Swapping side chains on a minibinder against a Flavobacterium columnare protein

The target was a DUF6881 domain-containing protein from Flavobacterium columnare.

Target sequence: MRYYKIEWIHNNNEEYPYLYILEIDSLQDETKKMEFYRDGRVYYATENIENGTFLSPIKFNDINDYNNSDDGEILKGIEITEENFNKQWLKGLACL

Starting binder sequence: MSLLEFLIELLEEILKKPSGISEEKVKEVFELFEKYEDEGNEIVFEIKDAFERYIYGEISNKELKDEVVKIVRKYKELKNQ

Computed backbone of the complex, before any changes:
């Protein structure tokens, strides 16, 4: 399993999160996703649970695809440790 | 390539980004419908319906992206049968 954190700086709407965390398996499939919103909302998905969001139906390619500016927004993506991912995941669940 | 195949490629391109669906991508979807004839495919109909509902303000950008996820998932499931 590999773990990622993606910060997203965008200009306005409350429809999209400012932070994602992802768990990715050896087949490049998302197995866990959590979304953090500016108003404090948290949505998450696992292979068996869809709570306000969905796992991607396409393969994860490369975290560097998440280090770009496009259409007035900035994406900053990094790989994180399992420990850091689990801490963020538990924090997000506590906000439900 | 068929209309379905062009549309699915475009939807997969949309899903590679965590961001919302750009208005440029929305235009590209409708340009494909103008260029290619609909063959009565259920997935093609679902794509057109979702994007039309977005254009008419019936669903939000996020709701459209959620529909795109569901449509691509359905396509992949049918393709694997």

All structures and binding outcomes here were computed, not measured.

In the first round, predicted binding after K16L was on par with that of the starting design. In the binder's first helix, Lys16 had rested against the target's Ile58 and made a backbone hydrogen bond to its Tyr66. Leucine kept the Ile58 contact without that bond, and the swap was set aside.

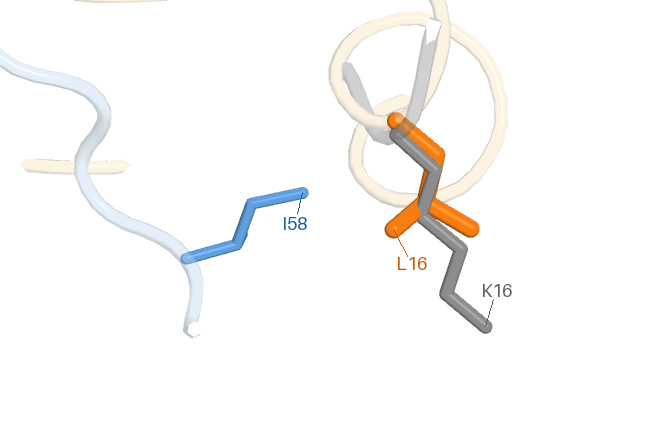
The K16L swap beside target Ile58, with the old side chain in gray, the new one in orange and target residues in blue. The close-ups each come from a single predicted structure, whose polar contacts are dashed; the text counts only contacts that most of the models share.

G20Q probably left the binder holding the target more tightly. Gly20, in a binder loop, had only grazed the target's Trp8 and Tyr16. Glutamine lay against both and hydrogen-bonded to the target's Asn11, Asn12 and Glu73, a polar patch suited to an amide that both donates and accepts. This apparently outweighed binder Pro18 losing its backbone bond to target Tyr20 and binder Ser19 leaving Trp8. The variant became the best design so far.

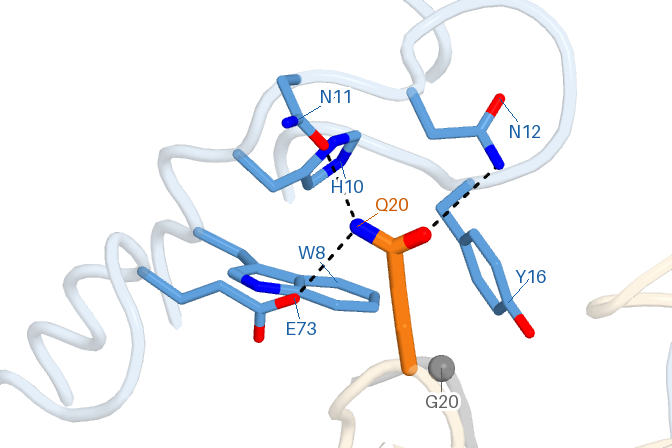
G20Q with target Trp8, Asn11, Asn12, Tyr16 and Glu73.

After P18I, the binder showed a large predicted loss in affinity relative to the best design so far. Pro18, in the same loop, had nestled among the target's Trp8, Tyr20, Tyr66 and Leu75. Isoleucine is also hydrophobic, yet the variant could not be placed reliably on the target. Its branch next to the backbone may have fitted the loop poorly.

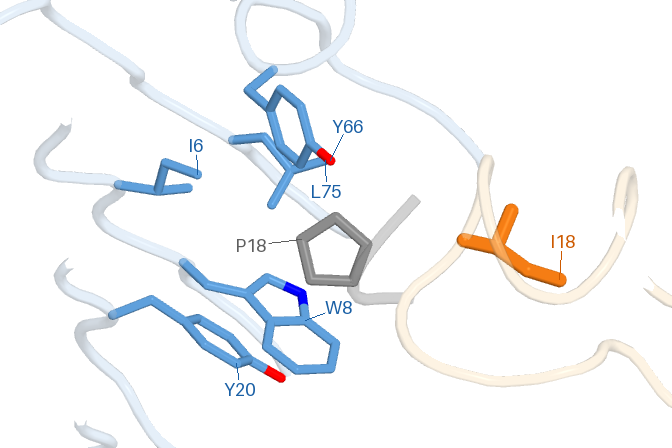
P18I laid onto the earlier design's pose, with target Trp8, Tyr20, Tyr66 and Leu75.

R73D was computed to be highly unfavorable for binding. Arg73, in the binder's fourth helix, had formed a salt bridge with target Glu50, which the short, negative aspartate could not replace. Asp73 touched target Pro57 instead. Binder Lys16 gained a salt bridge to target Asp65, but the first helix lost contacts with Pro57 and Ile58, so the damage seemed to spread beyond the broken charge pair.

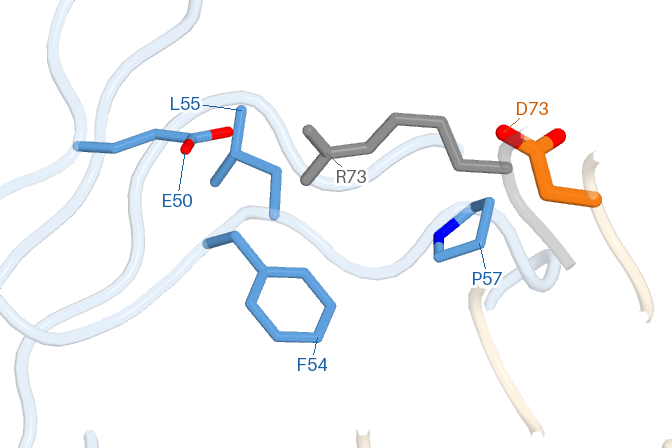
R73D with target Glu50, Phe54 and Pro57.

With P18V applied, binding was presumably much reduced. No dependable arrangement of the complex emerged to show what replaced proline's contacts with the target's aromatic cluster. Valine is smaller than isoleucine but branches at the same carbon, which suggested that shape mattered more than bulk.

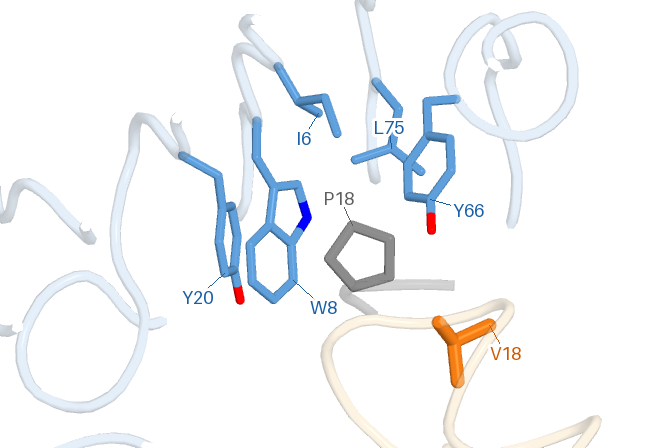
P18V laid onto the earlier design's pose, with target Trp8, Tyr20, Tyr66 and Leu75.

Modelled binding after Q20Y was worse than that of the best design so far. The tyrosine lay against the target's Asn12, Tyr16 and Glu73 and hydrogen-bonded to the Asn12 backbone. However, glutamine's bonds to Asn11 and Glu73 disappeared, as did its Trp8 contact, and binder Lys65 lost its hold on Tyr16. A rigid ring probably could not serve these scattered polar partners as well as a flexible amide.

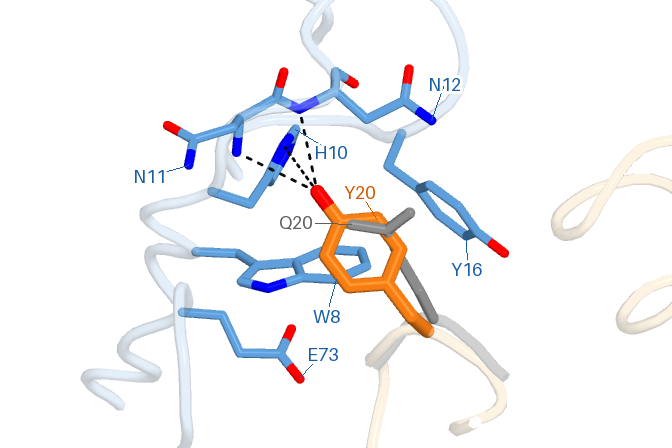
Q20Y with target Trp8, Asn11, Asn12, Tyr16 and Glu73.

K62R likely made the binder grip the target more tightly. Lys62, in the fourth helix, had leaned on the target's Glu15 and Tyr16, with a backbone hydrogen bond to the latter. Arginine retained these and added a salt bridge to target Glu35, plus hydrogen bonds to Tyr37 and the backbones of Glu15 and Gly52. Its broad guanidinium group can engage several acceptors at once, which plausibly explained the gain. Although binder Gln20 slipped off Trp8, the swap was carried forward alongside G20Q.

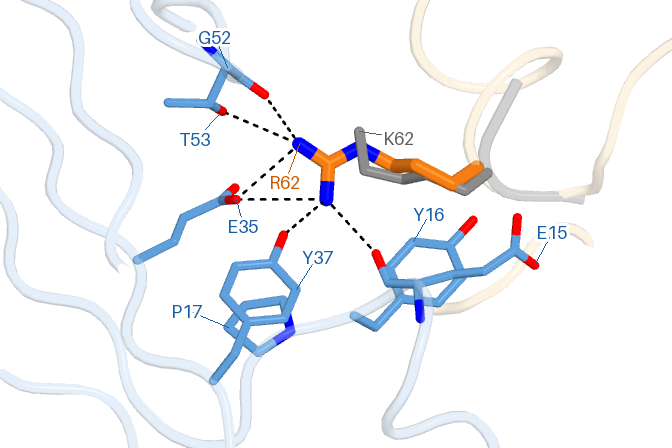
K62R with target Glu15, Tyr16, Glu35, Tyr37 and Gly52.

After L15H, predicted affinity fell far below that of the best design so far. Leu15, in the first helix, had covered the target's Pro57 and Ile58, and with histidine the binder's placement became uncertain. A polar ring was probably a poor partner for these nonpolar side chains.

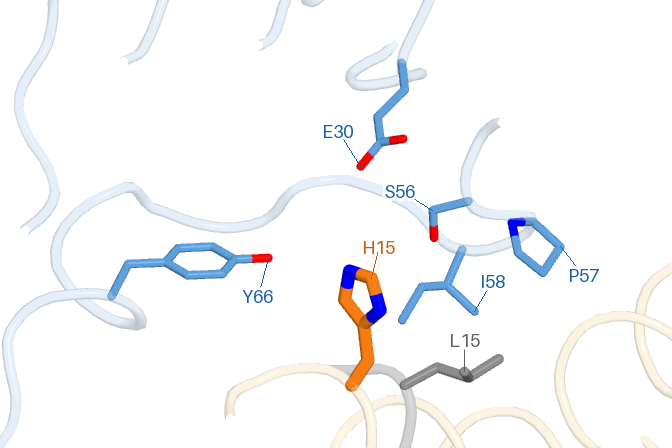
L15H with target Pro57 and Ile58.

K76V was predicted to be very unfavorable for binding. Lys76, in the fourth helix, had lain against target Pro57, a reminder that lysine's hydrocarbon stem can make nonpolar contacts. The valine variant had no trustworthy bound structure, so any role for lost reach or lost charge remained a guess.

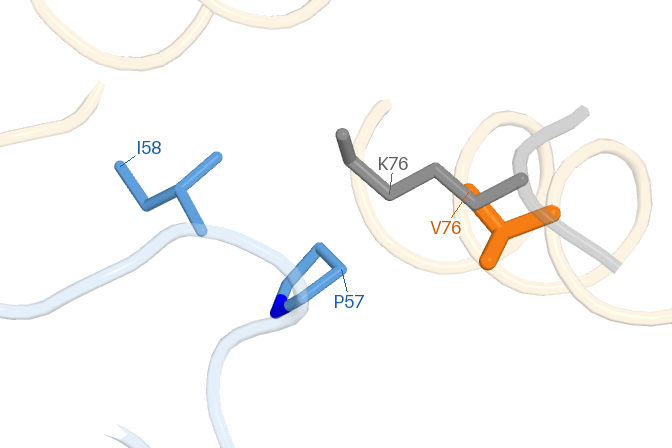
K76V with target Pro57 and Ile58.

With E12K applied, binding was expected to drop sharply. Glu12, in the first helix, had touched target Ile58 without forming a salt bridge across the interface. The lysine variant could not be positioned with confidence, and that nonpolar contact did not explain why reversing the charge mattered so much.

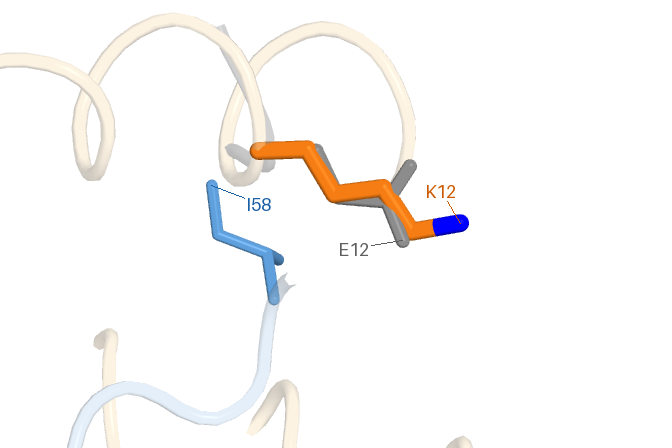
E12K laid onto the earlier design's pose, with target Ile58.

Q20Y returned, now alongside Arg62, and computed binding was again worse than that of the best design so far. The ring touched the target's Tyr16 and Glu73 but reproduced none of glutamine's hydrogen bonds. Binder Pro18 also left Trp8, and Arg62 lost a backbone bond to Glu15. The repeat supported the idea that this site rewarded polar bonding over ring surface.

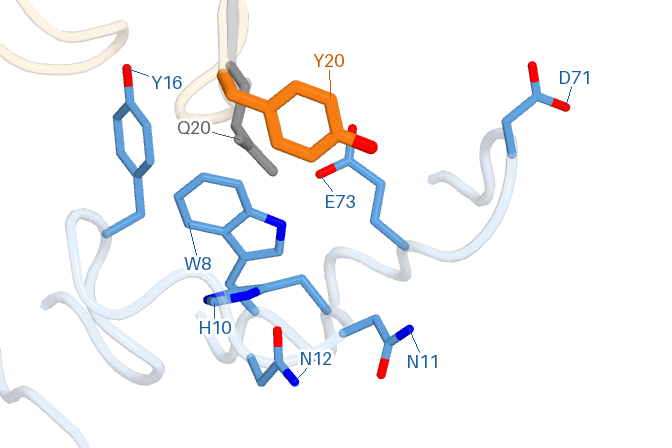
Q20Y in the Arg62 design, with target Asn11, Asn12, Tyr16 and Glu73.

K76M probably left the binder attached far less tightly. Methionine, though long and flexible like lysine, only brushed target Pro57. Binder Leu11 met target Ile58 and Lys16 paired with target Asp65, but Leu15 left Pro57 and Pro18 left the target's Tyr20 and Tyr66. Length alone was apparently not enough to keep the binder seated.

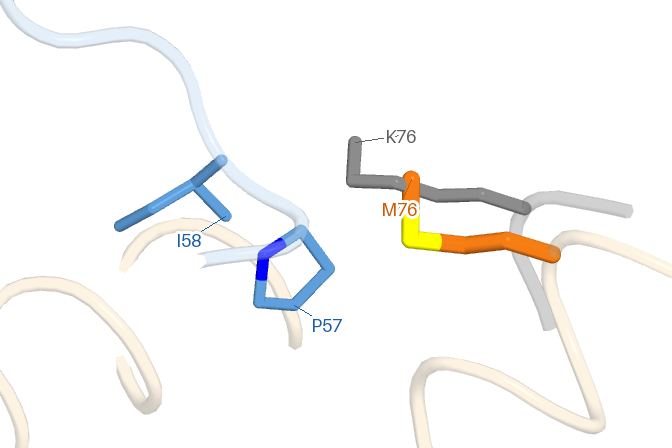
K76M with target Pro57 and Ile58.

After P18K, predicted affinity was level with that of the best design so far. Lysine kept contact with the target's Tyr20 and Tyr66, made a backbone hydrogen bond to Tyr20 and reached Glu30 for a salt bridge. It gave up Trp8 and Leu75, however, and came near the target's like-charged Lys33. Binder Gln20 regained Trp8 but lost its bond to Asn11. Gains and losses seemed to cancel, and proline stayed. Unlike isoleucine and valine, lysine is unbranched, which may be why it was tolerated.

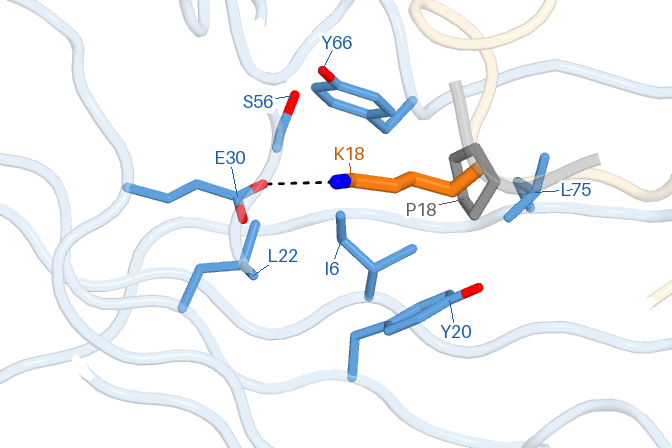
P18K with target Tyr20, Glu30, Tyr66 and Leu75.

S60D was strongly unfavorable for modelled binding. Ser60, in the loop before the fourth helix, had hydrogen-bonded to target Glu15. Aspartate still touched that glutamate, but set one negative charge beside another. The likely repulsion came with further losses, as binder Arg62 shed its hydrogen bonds to Glu15 and Gln20 its bond to Asn11.

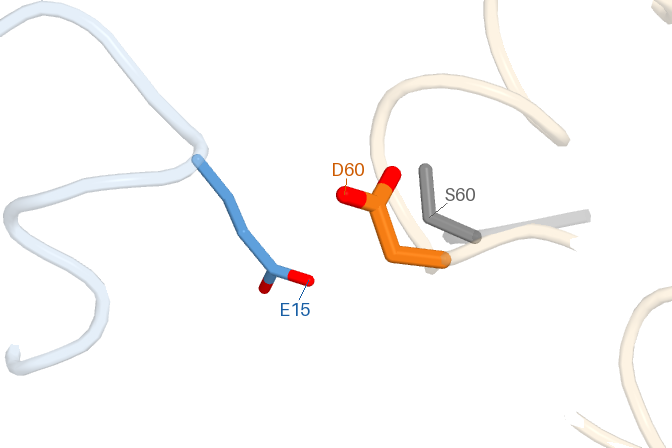
S60D with target Glu15.

With K76F applied, binding was presumably greatly weakened. Aromatic rings often stack well against proline, but exchanging the lysine beside target Pro57 for phenylalanine gave no credible complex. Valine, methionine and phenylalanine all removed a positive charge, so charge may have mattered, although the contacts showed no salt bridge to account for it.

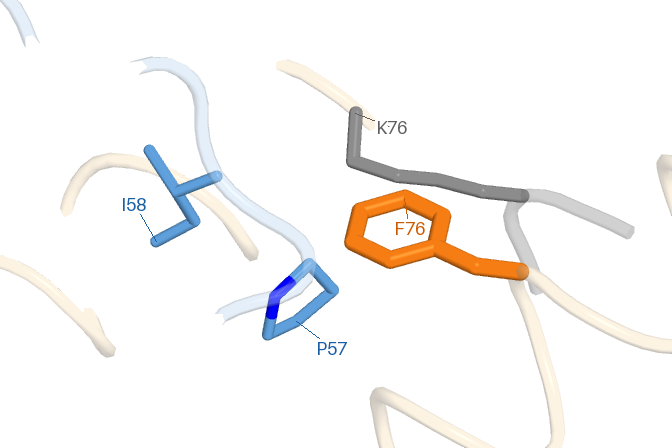
K76F with target Pro57 and Ile58.

Predicted binding after Q20H was weaker than that of the best design so far. Histidine lay against the target's Tyr16 and Glu73 and preserved the hydrogen bond to Glu73, but not those to Asn11 and Asn12. Binder Pro18 also lost Trp8. Like tyrosine, this ring seemed able to satisfy only part of the polar patch.

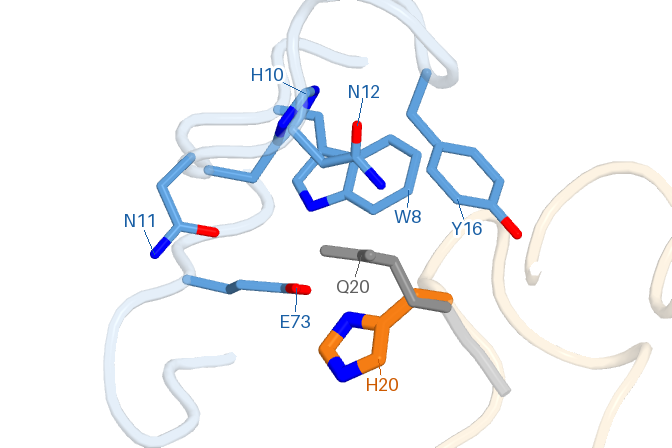
Q20H with target Asn11, Asn12, Tyr16 and Glu73.

K65P probably loosened binding severely. Lys65 only skimmed target Tyr16, but it sat within the fourth helix, where proline removes a backbone hydrogen-bond donor and tends to cause a kink. The variant had no reliable placement, perhaps because the helix carrying Arg62 and Arg73 was distorted.

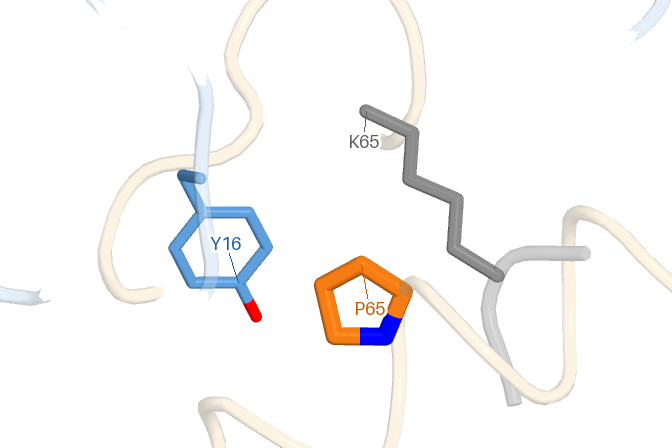
K65P with target Tyr16.

After K65H, the binder showed a predicted gain in affinity over the best design so far. Histidine, which a helix accommodates more readily than proline, made only glancing contact with target Tyr16, just as lysine had. Elsewhere, binder Gln20 recovered its contact with Trp8. The benefit may have been indirect, since the histidine's own contacts did not explain it. The swap was kept, joining G20Q and K62R.

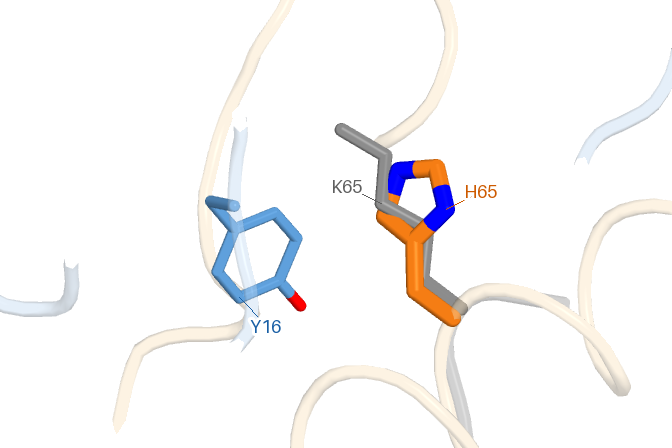
K65H with target Tyr16.

D66Y was computed to be deeply unfavorable for binding. Asp66, in the fourth helix, had rested against target Phe54. The new tyrosine instead met the target's Trp8, Tyr16, Pro17 and Tyr20 and hydrogen-bonded to Glu35 and Tyr37, but with the whole binder in a different pose. A well-connected side chain apparently could not make up for abandoning the earlier arrangement.

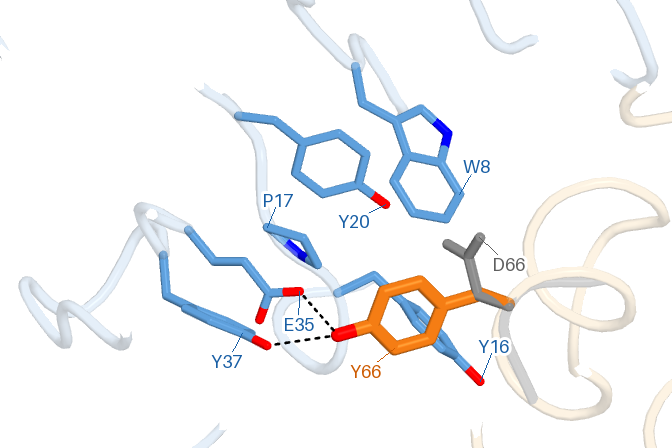
D66Y with the old binder laid onto the new pose, showing target Trp8, Tyr16, Pro17, Tyr20, Glu35 and Tyr37.

The best design overall carried G20Q, K62R and K65H. Its interface was modelled with confidence, and its predicted binding was far better than that of the starting design.

Final binder sequence: MSLLEFLIELLEEILKKPSQISEEKVKEVFELFEKYEDEGNEIVFEIKDAFERYIYGEISNRELHDEVVKIVRKYKELKNQ

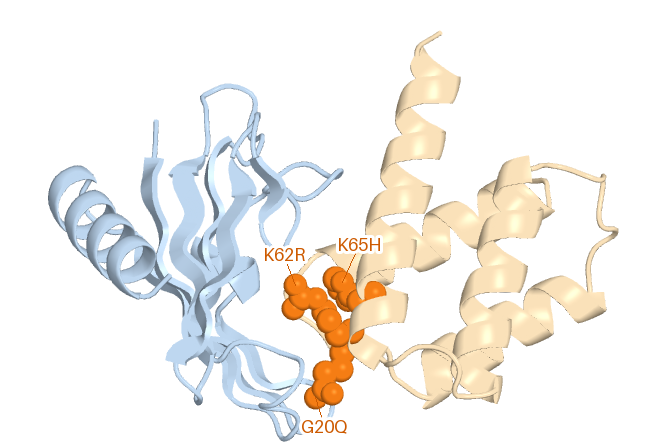
The whole final complex, with the target in pale blue, the binder in pale orange and side chains that differ from the start as orange spheres.

Against this target, the predictions favored long polar side chains able to reach several partners: glutamine at binder position 20 for the target's Asn11, Asn12 and Glu73, and arginine at 62 for its Glu15, Glu35, Tyr37 and Gly52. They also favored matching the target's acidic groups, with serine at 60 for Glu15 and arginine at 73 for Glu50. Histidine was preferred at 65, for unclear reasons.

The modelled nonpolar contacts favored leucine at binder position 15 over the target's Pro57 and Ile58, flanked by glutamate at 12 and lysine at 76. Position 18 took proline or lysine against the target's Tyr20 and Tyr66, position 16 took lysine or leucine, and aspartate at 66 suited Phe54. Other binder residues contributed contacts but went untested: Lys17 paired with target Asp70, Asn61 bonded to Tyr16, and Val69, Lys70 and Val72 covered Phe54 and Pro57.

The predictions argued against aspartate at binder positions 60 and 73, side chains branched next to the backbone at 18, aromatic rings at 20 and 66, histidine at 15, lysine at 12, hydrophobic replacements at 76 and proline within the helix at 65.